A binder to this DUF7662 domain-containing protein from Streptosporangiales faces a chemically mixed site. An arginine and an aspartate lie close together among aromatic rings and small polar groups, so covering the nonpolar surface also means accommodating opposite charges and replacing hydrogen bonds to water.

Target sequence: MVRREQYERLERHLRSDGRQRIEMTFAEVSAVIGAALPRSAFDYQAWWATDSKHTQAVWLNAGFQARPNLTAQRATFTKTADG

Starting antibody Fv: VH: EVQLVESGGGLVQPGGSLRLSCAASGFPLSFRFMNWVRQAPGKGLEWVGEIGPKAIGSTTHYAESVKGRFTISRDDSKNSLYLQMNSLKTEDTAVYYCARRSNSLEPDESPEQVLGPWGQGTTVTVSS VL: DIVMTQTPLSLSVTPGQPASISCKSSQSLLDFYGFTYLNWVLQKPGQSPQRLIYEISKRDSGVPDRFSGSGSGTDFTLKISRVEAEDVGVYYCMQSLEGWTFGQGTKLEIK

Computed backbone of the complex, before any changes:
């Protein structure tokens, strides 16, 4: 289980980037977090959903929506309007 | 097209060793949790073990019935999964399948990408 | 170890009639993120197993809507609203939270 402070590393990474659209491999996301992603991140598109109530949804705090491609093992973070 | 093809089964004596192979096409094995599952003649399905994606260190886990005797490995350059079976027992007699851990599918993906591929199996018989 | 218990172990059903299979797990299959790792797998005669349903009730692509899954926590049910000849085979519930564990299987036959 990845802890809240590890997900906050991803939040800071996204917040500091400046781009409107950021693509990361699951390996790159894991490297920023400093921990392995859980099985659910590989299994379910809904794990990346914008309405998640769990601590992993830090991209929402940084003003991004996440969209995974589970086949390609990539996540796309897109800046939301009026963020 | 996603496919898994097992090979390497055969007849072996108790106490012997055998290595099974699973050749994957249509996806990188290193991206997925991969599993071995077996089915003894006339019996139900039994999980043998798993290997995780490269992104999380390719960690392995095994059923208690095979722990210490079986080893799962992967060769990324050949996109192939292996099951090394040592100290074989008659109760290890089964059809062995490799199986990809399935995920949810994007609505616009083709049906062949949805198929949770199980291979056709390879038969191991442990008998004196 | 998570134990999966299926009932019944055998069903003989008149075509067009419903069928129901129960599965109980020895512990909750709900993960930290709110996903329940309960699957239903079908093995037709002479074939490799195929997943029908994941996360309790979500059908894989190509699975007819006469198949439905329900349940929560430790108690789960697979229903076939109108059994057809092509539905014969052995049905397994399977947990995928910690390794994989299969139920004993339920053999479905047409009578």
């Amino acid at each position: 289980m990845v802890r809240r402070e590890q997900y906050e590393r991803l939040e800071r990474h996204l917040r500091s980037d400046g781009r409107q659209r950021i693509e990361m491999t699951f390996a790159e996301v894991s490297a920023v977090i400093g921990a392995a992603l859980p099985r659910s991140a590989f299994d379910y598109q809904a794990w990346w959903a914008t309405d998640s109530k769990h601590t992993q949804a830090v991209w929402l705090n940084a003003g991004f929506q996440a969209r995974p491609n589970l086949t390609a093992q990539r996540a796309t973070f897109t800046k939301t309007a009026d963020g | 097209e996603v496919q898994l093809v097992e090979s390497g089964g055969g007849l072996v004596q108790p106490g012997g060793s055998l290595r099974l192979s699973c050749a994957a096409s249509g996806f990188p094995l290193s991206f997925r949790f991969m599993n071995w599952v077996r089915q003894a003649p006339g019996k139900g399905l039994e999980w043998v073990g798993e290997i995780g994606p490269k992104a999380i260190g390719s960690t392995t886990h095994y059923a208690e019935s095979v722990k210490g005797r079986f080893t799962i490995s992967r060769d990324d350059s050949k996109n192939s999964l292996y099951l090394q079976m040592n100290s074989l027992k008659t109760e290890d007699t089964a059809v062995y399948y490799c199986a990809r851990r399935s995920n949810s599918l994007e609505p616009d993906e083709s049906p062949e990408q949805v198929l949770g591929p199980w291979g056709q199996g390879t038969t191991v018989t442990v008998s004196s | 170890d998570i134990v999966m218990t299926q009932t019944p172990l055998s069903l003989s059903v008149t075509p067009g009639q419903p069928a129901s299979i129960s599965c109980k797990s020895s512990q909750s299959l709900l993960d930290f993120y709110g996903f329940t790792y309960l699957n239903w797998v079908l093995q037709k005669p002479g074939q490799s197993p195929q997943r029908l349903i994941y996360e309790i009730s979500k059908r894989d692509s190509g699975v007819p809507d006469r198949f439905s899954g329900s349940g929560s926590g430790t108690d789960f049910t697979l229903k076939i609203s109108r059994v057809e000849a092509e539905d014969v085979g052995v049905y397994y519930c399977m947990q995928s939270l910690e390794g994989w564990t299969f139920g004993q299987g339920t053999k479905l036959e047409i009578k």

Binding has not been measured; every structure, contact and outcome described here is a computational prediction. Residues are numbered sequentially along each chain, without an antibody numbering scheme. Each trial is compared with the parent sequence, meaning the best design up to that point.

In the starting model, the heavy chain meets target R39, F42, D43 and Q45 and the stretch from L70 to Q73. The light chain, mostly through CDR-L1, covers target Y7, P38, S40, Y44 and W47.

## Trial 1: Heavy-chain 56 and 103

Following heavy-chain I56->L + N103->T, the antibody is predicted to bind more weakly. In the parent sequence, heavy-chain I56 in CDR-H2 rests against target A36 and F42, and heavy-chain N103 in CDR-H3 against target D43 and L70. Both changes move a side-chain branch point, which could disturb the fit. The variant cannot be placed reliably, however, and this trial does not separate the changes. Neither is kept.

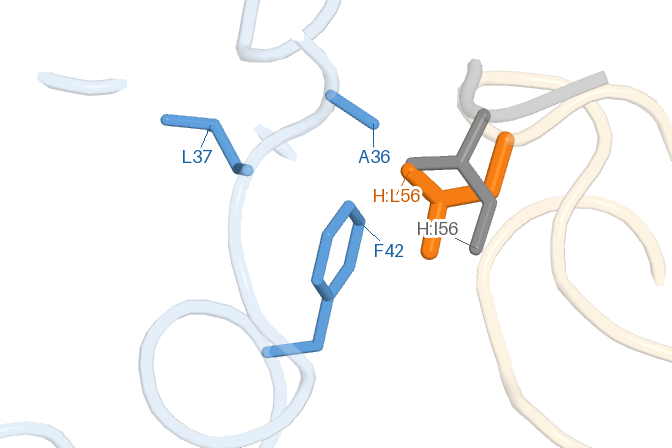
Heavy-chain I56->L near target A36, L37 and F42, with the old side chain in gray, the new one in orange and target residues in blue. Throughout, dashed lines are the polar contacts of just the one model drawn; only those that persist from model to model count as bonds in the text.

## Trial 2: Heavy-chain 106

The heavy-chain E106->D mutant looks like a large step backward in the prediction. This CDR-H3 glutamate lies against target Q45 and hydrogen-bonds to it. Aspartate keeps the charge but is a methylene shorter, suggesting that reach matters, although no dependable geometry is available to confirm this. Glutamate stays.

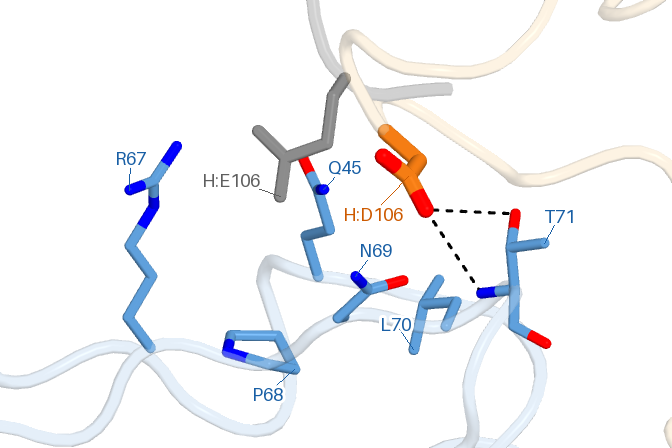
Heavy-chain E106->D with target Q45 and the segment from R67 to T71.

## Trial 3: Heavy-chain 31

The model indicates that heavy-chain F31->T weakens the interface. The CDR-H1 phenylalanine contacts target A72 and Q73, and its backbone hydrogen-bonds to Q73. Threonine could in principle keep that bond, but its short, beta-branched side chain probably covers less of the surface. The variant's binding mode is uncertain, and the change is dropped.

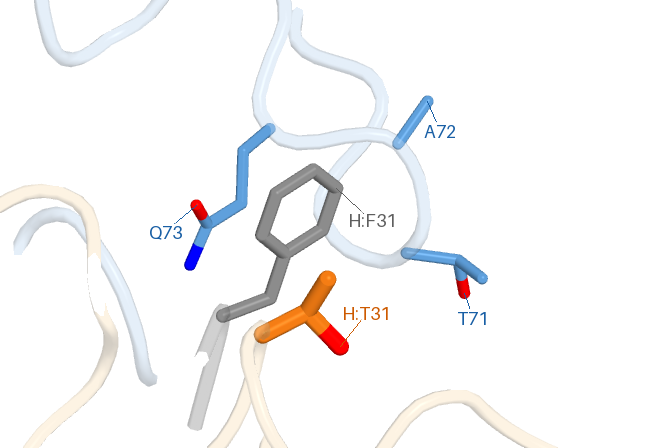
Heavy-chain F31->T beside target T71, A72 and Q73.

## Trial 4: Heavy-chain 50

With heavy-chain E50->Q, the modelled complex is likely much looser than with the parent sequence. This CDR-H2 glutamate forms a salt bridge with target R39. Glutamine has nearly the same size and can still hydrogen-bond, so the missing charge is the likeliest cause. No well-defined complex emerges, and glutamate is retained.

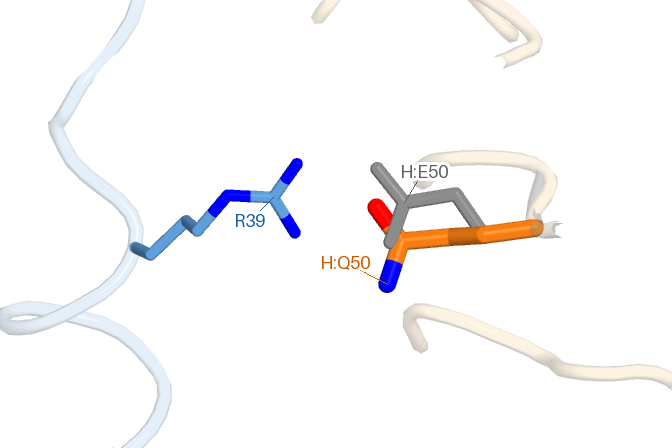
Heavy-chain E50->Q near target R39, with the variant superimposed on the parent's pose.

## Trial 5: Heavy-chain 31 and light-chain 34

The change is heavy-chain F31->T + light-chain G34->A, and the computed verdict is strongly destabilizing for binding. The ring facing target A72 and Q73 is again removed, while light-chain G34 in CDR-L1 has no consistent target contact to lose. The penalty exceeds that in trial 3, which implicates the alanine, at least in this combination. Glycine may allow a loop conformation that alanine strains, but the variant's structure is too uncertain to tell. Both changes are discarded.

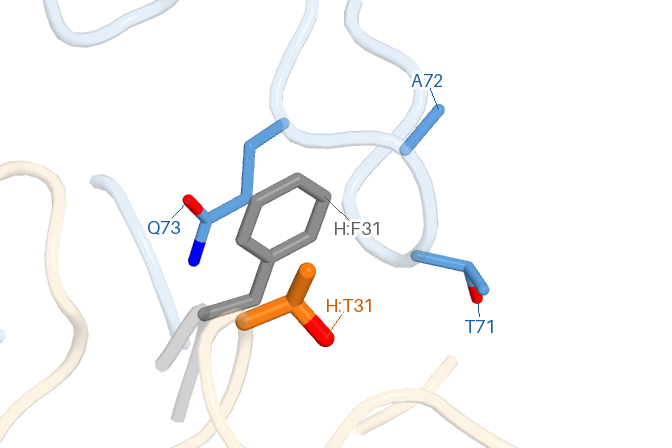
Heavy-chain F31->T in the paired variant, with target T71, A72 and Q73.

## Trial 6: Heavy-chain 31 and light-chain 32

For the heavy-chain F31->L + light-chain F32->E variant, predicted binding improves. Heavy-chain L31 keeps the contact and backbone hydrogen bond with target Q73, though it misses A72 in this model. Light-chain E32, in CDR-L1, touches target M1 as the phenylalanine did. The contacts do not explain the gain, and neither change can be credited alone. Both enter the parent sequence.

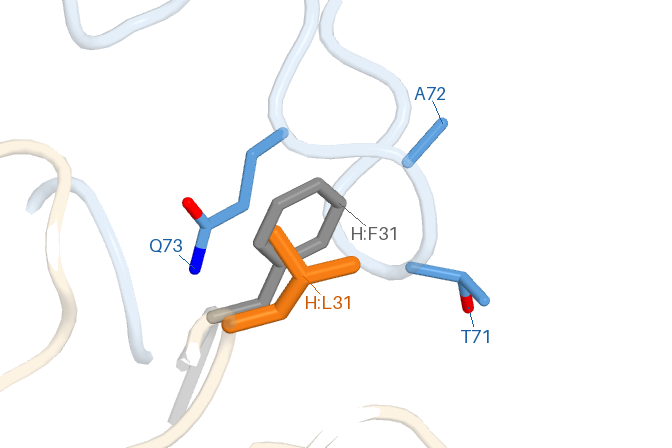
Heavy-chain F31->L alongside target T71, A72 and Q73.

## Trial 7: Heavy-chain 103

Following heavy-chain N103->L, the antibody is expected to bind more strongly. The asparagine touches only target D43 in the current parent sequence, whereas leucine lies against the target loop residues L70 and T71, whose nonpolar groups plausibly suit it. Elsewhere, heavy-chain E109 gains a hydrogen bond to target Q45, and light-chain E55 loses contact with target Y44. Leucine is carried forward.

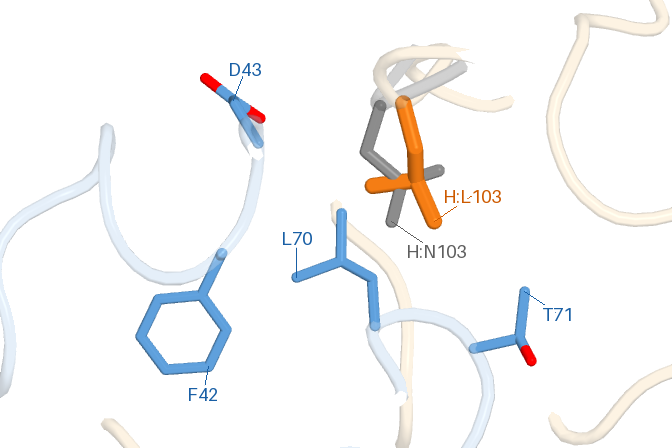
Heavy-chain N103->L among target F42, D43, L70 and T71.

## Trial 8: Heavy-chain 31 and 106

The heavy-chain L31->K + E106->D mutant looks like a major setback in the model. Heavy-chain K31 preserves the leucine's interactions with target Q73 and hydrogen-bonds to the backbone of target A72. Heavy-chain D106, however, only grazes target Q45, against which the glutamate rested.

Neighboring contacts shift too: heavy-chain S104 loses hydrogen bonds to the backbone of target D43 and Q45, and heavy-chain L103 leaves target T71, while heavy-chain L105 picks up target Q45 and L70. Trial 2 makes aspartate the likelier cause, leaving the lysine's effect unresolved. Neither is kept.

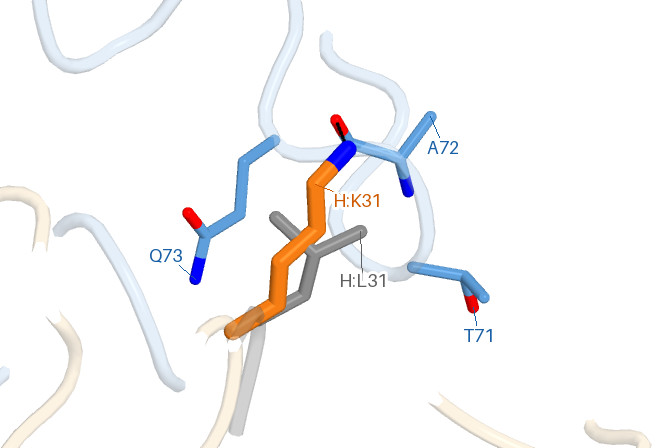
Heavy-chain L31->K next to target T71, A72 and Q73.

## Trial 9: Light-chain 37

According to the model, light-chain Y37->R greatly weakens the interface. This CDR-L1 tyrosine hydrogen-bonds to target S40 and D43 and leans on target Y44. Arginine might seem a natural partner for the aspartate, but it replaces a rigid ring with a flexible chain and adds positive charge in the vicinity of target R39. Either could be responsible, as the variant has no trustworthy placement. Tyrosine stays.

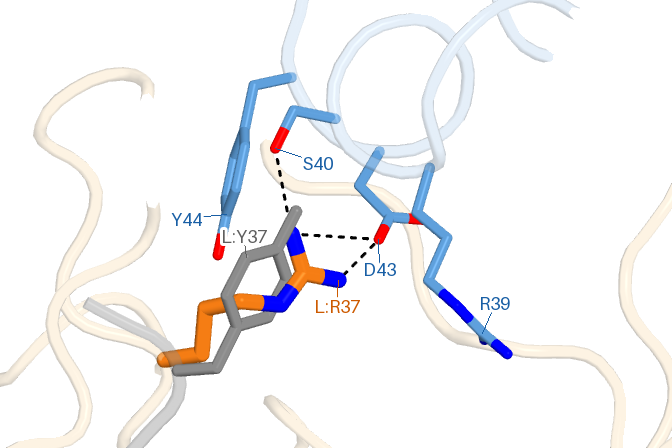
Light-chain Y37->R with target R39, S40, D43 and Y44.

## Trial 10: Heavy-chain 103

The complex bearing heavy-chain L103->R is predicted to be tighter than that of the parent sequence. Arginine keeps the contact with target L70, adds one with D43 and hydrogen-bonds to T71. Its aliphatic stem may do the leucine's work while its polar tip serves the threonine; no salt bridge is seen.

Light-chain E55 regains target Y44. Hydrogen bonds are lost from heavy-chain S104 to the backbone of target D43 and Q45, and from heavy-chain E109 to target Q45, apparently at a tolerable cost. Arginine joins the parent sequence.

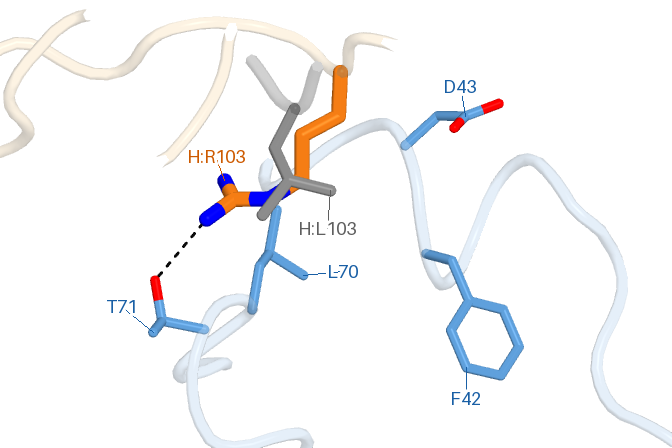
Heavy-chain L103->R among target F42, D43, L70 and T71.

## Trial 11: Heavy-chain 53 and light-chain 33

For heavy-chain P53->A + light-chain Y33->F, the computed verdict is severe destabilization of binding. The CDR-H2 proline sits against target F42, whereas alanine only brushes F42 and Q73. In CDR-L1, phenylalanine preserves the tyrosine's contacts with target P38, W47 and Q56 but loses both the hydrogen bond and the contact with target Y7. The missing hydroxyl, the loss of proline's packing and rigidity, or both could account for the result. The parent sequence stands.

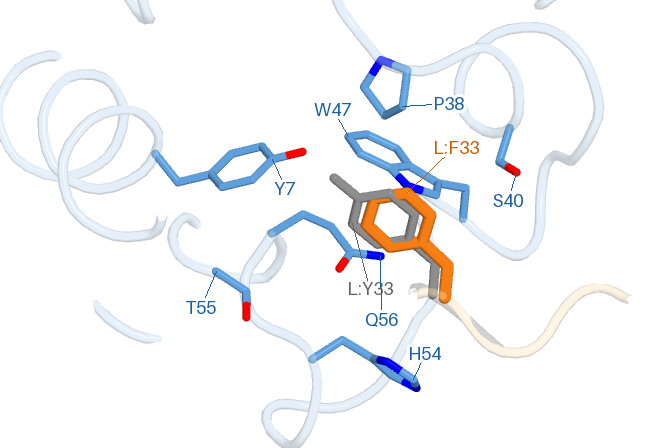
Light-chain Y33->F with target residues including Y7, P38, W47 and Q56.

## Trial 12: Heavy-chain 56

For the heavy-chain I56->V variant, predicted binding is essentially unchanged. Valine meets target A36 and F42 just as isoleucine does. Both residues are beta-branched, and the extra carbon of isoleucine appears to add little. The parent sequence keeps isoleucine.

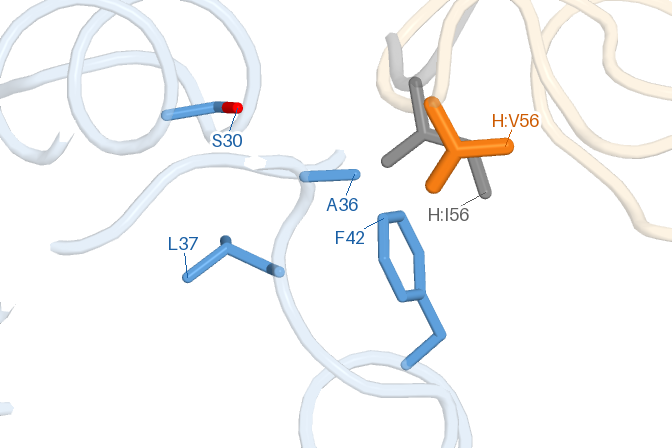
Heavy-chain I56->V beside target S30, A36, L37 and F42.

## Trial 13: Light-chain 35

Following light-chain F35->M, the antibody is expected to bind more weakly. The CDR-L1 phenylalanine spans target S40, Y44, A46 and W47, of which methionine retains only Y44. A broad, flat ring probably fills this aromatic patch better than a narrow, flexible chain. A new contact between heavy-chain I56 and target L37 does not compensate, and the change is dropped.

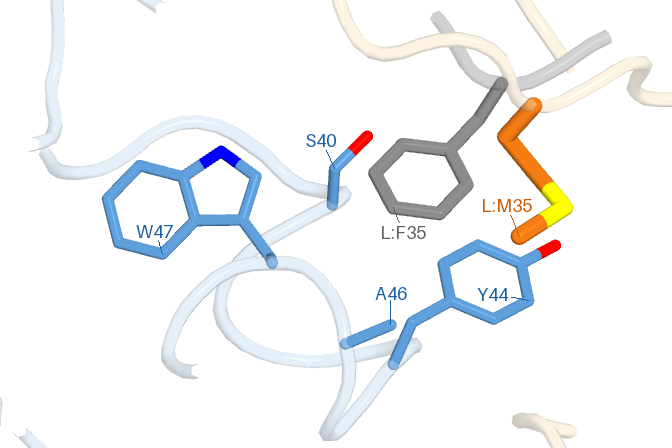
Light-chain F35->M with target S40, Y44, A46 and W47.

## Trial 14: Heavy-chain 50 and light-chain 54

The heavy-chain E50->R + light-chain Y54->V mutant looks far worse in the prediction, and its orientation on the target is unresolved. Arginine puts a like charge in place of the salt-bridge partner of target R39, while the light-chain framework residue Y54 makes only marginal contact with target Y44 in the parent sequence. Given trial 4, charge reversal is the more plausible cause, though valine may contribute. Neither is adopted.

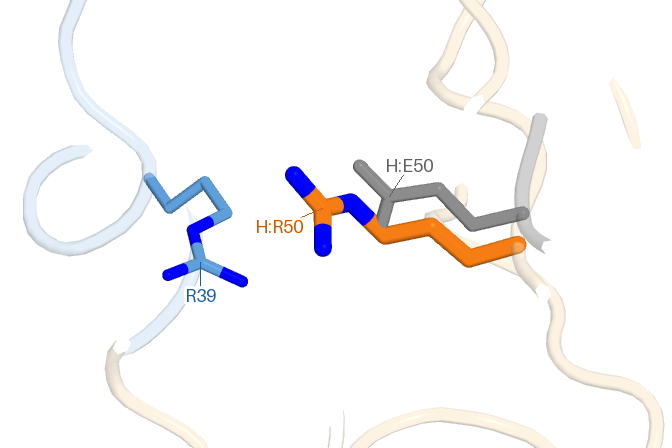
Heavy-chain E50->R near target R39.

## Trial 15: Heavy-chain 56

The model indicates that heavy-chain I56->L, on its own, weakens the interface. Leucine keeps target A36 and F42 and adds L37, and heavy-chain S104 gains a hydrogen bond to the backbone of target D43, so the contacts do not account for the decline. Since valine is tolerated, the position may prefer beta branching, which would also fit trial 1. Isoleucine remains.

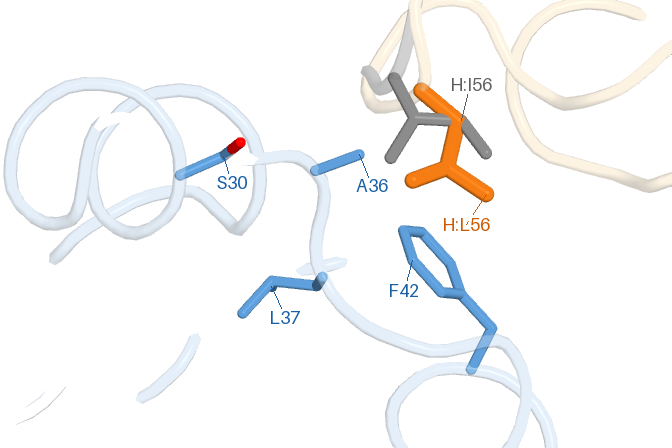
Heavy-chain I56->L beside target S30, A36, L37 and F42.

## Trial 16: Light-chain 33

With light-chain Y33->M, the modelled complex is likely much looser than with the parent sequence. Methionine keeps target W47 and reaches H54, but gives up P38, Q56 and the hydrogen-bonded Y7. Light-chain F35 also loses target S40 and W47, and light-chain Y37 loses its hydrogen bond to target S40. The tyrosine thus appears to help seat the surrounding loop, and it is retained.

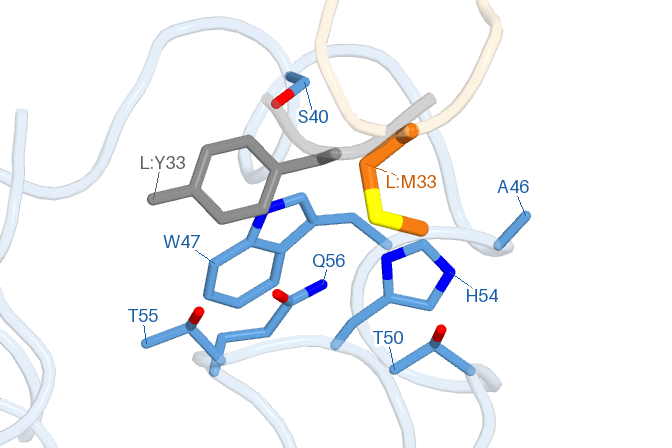
Light-chain Y33->M with target residues including S40, W47, H54 and Q56.

## Trial 17: Heavy-chain 101 and light-chain 33

The change is heavy-chain R101->E + light-chain Y33->M, and it is computed to be strongly destabilizing for binding. Heavy-chain R101 in CDR-H3 forms a salt bridge with target D43 while lying close to the like charge of target R39; glutamate pairs with R39 instead. The methionine again contacts only target W47 and H54, light-chain F35 loses target W47, and light-chain Y37 loses its bond to target S40. Methionine alone carries a large penalty, so the charge swap fails to rescue it, but its own effect is unknown. Neither change is kept.

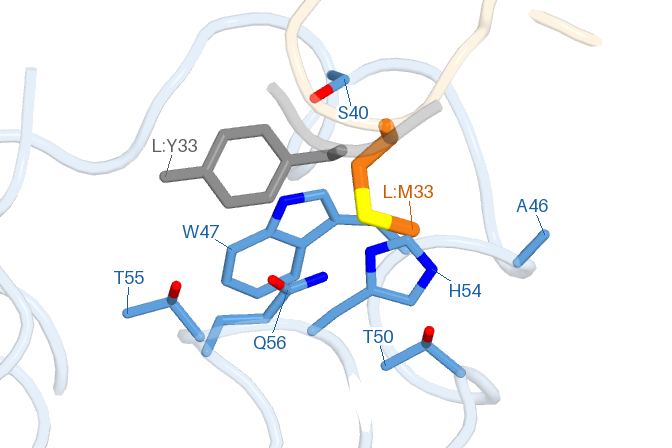
Light-chain Y33->M in the paired variant, near target S40, W47, H54 and Q56.

## The resulting design

The best design carries heavy-chain F31->L + heavy-chain N103->R + light-chain F32->E. It is predicted to bind far better than the starting Fv, with moderate confidence in the modelled interface.

Final sequence: VH: EVQLVESGGGLVQPGGSLRLSCAASGFPLSLRFMNWVRQAPGKGLEWVGEIGPKAIGSTTHYAESVKGRFTISRDDSKNSLYLQMNSLKTEDTAVYYCARRSRSLEPDESPEQVLGPWGQGTTVTVSS VL: DIVMTQTPLSLSVTPGQPASISCKSSQSLLDEYGFTYLNWVLQKPGQSPQRLIYEISKRDSGVPDRFSGSGSGTDFTLKISRVEAEDVGVYYCMQSLEGWTFGQGTKLEIK

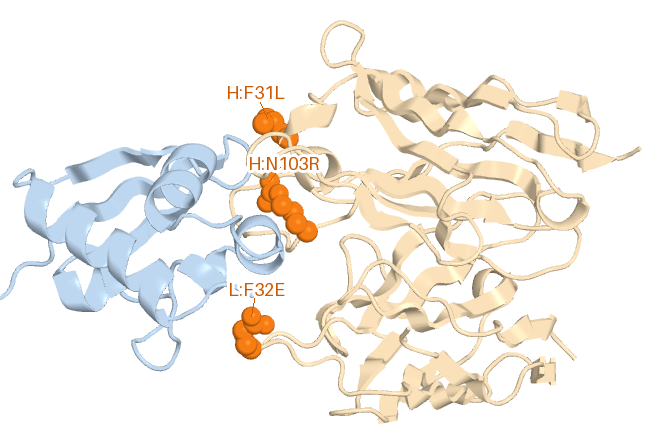
The whole final complex, with the target in pale blue, the binder in pale orange and side chains that differ from the start as orange spheres.

On the light chain, the predictions favor an aromatic CDR-L1: Y33 to reach target Y7 and W47, F35 to cover target Y44, A46 and W47, and Y37 to hydrogen-bond with target S40 and D43. Light-chain position 32 can do without its ring, at least when heavy-chain position 31 is leucine.

On the heavy chain, they favor a negative charge at position 50 opposite target R39 and the full length of glutamate at 106 beside target Q45. Heavy-chain position 103 does best with arginine, whose long stem and polar tip span target D43, L70 and T71, and heavy-chain position 56 suits isoleucine or valine against target F42.

The predictions argue against neutralizing heavy-chain E50, shortening heavy-chain E106, or placing threonine at heavy-chain 31 or leucine at heavy-chain 56. Flexible side chains fare poorly in place of the rings at light-chain 33, 35 and 37. Heavy-chain P53 and light-chain G34 are also best left alone, although that evidence comes only from paired changes.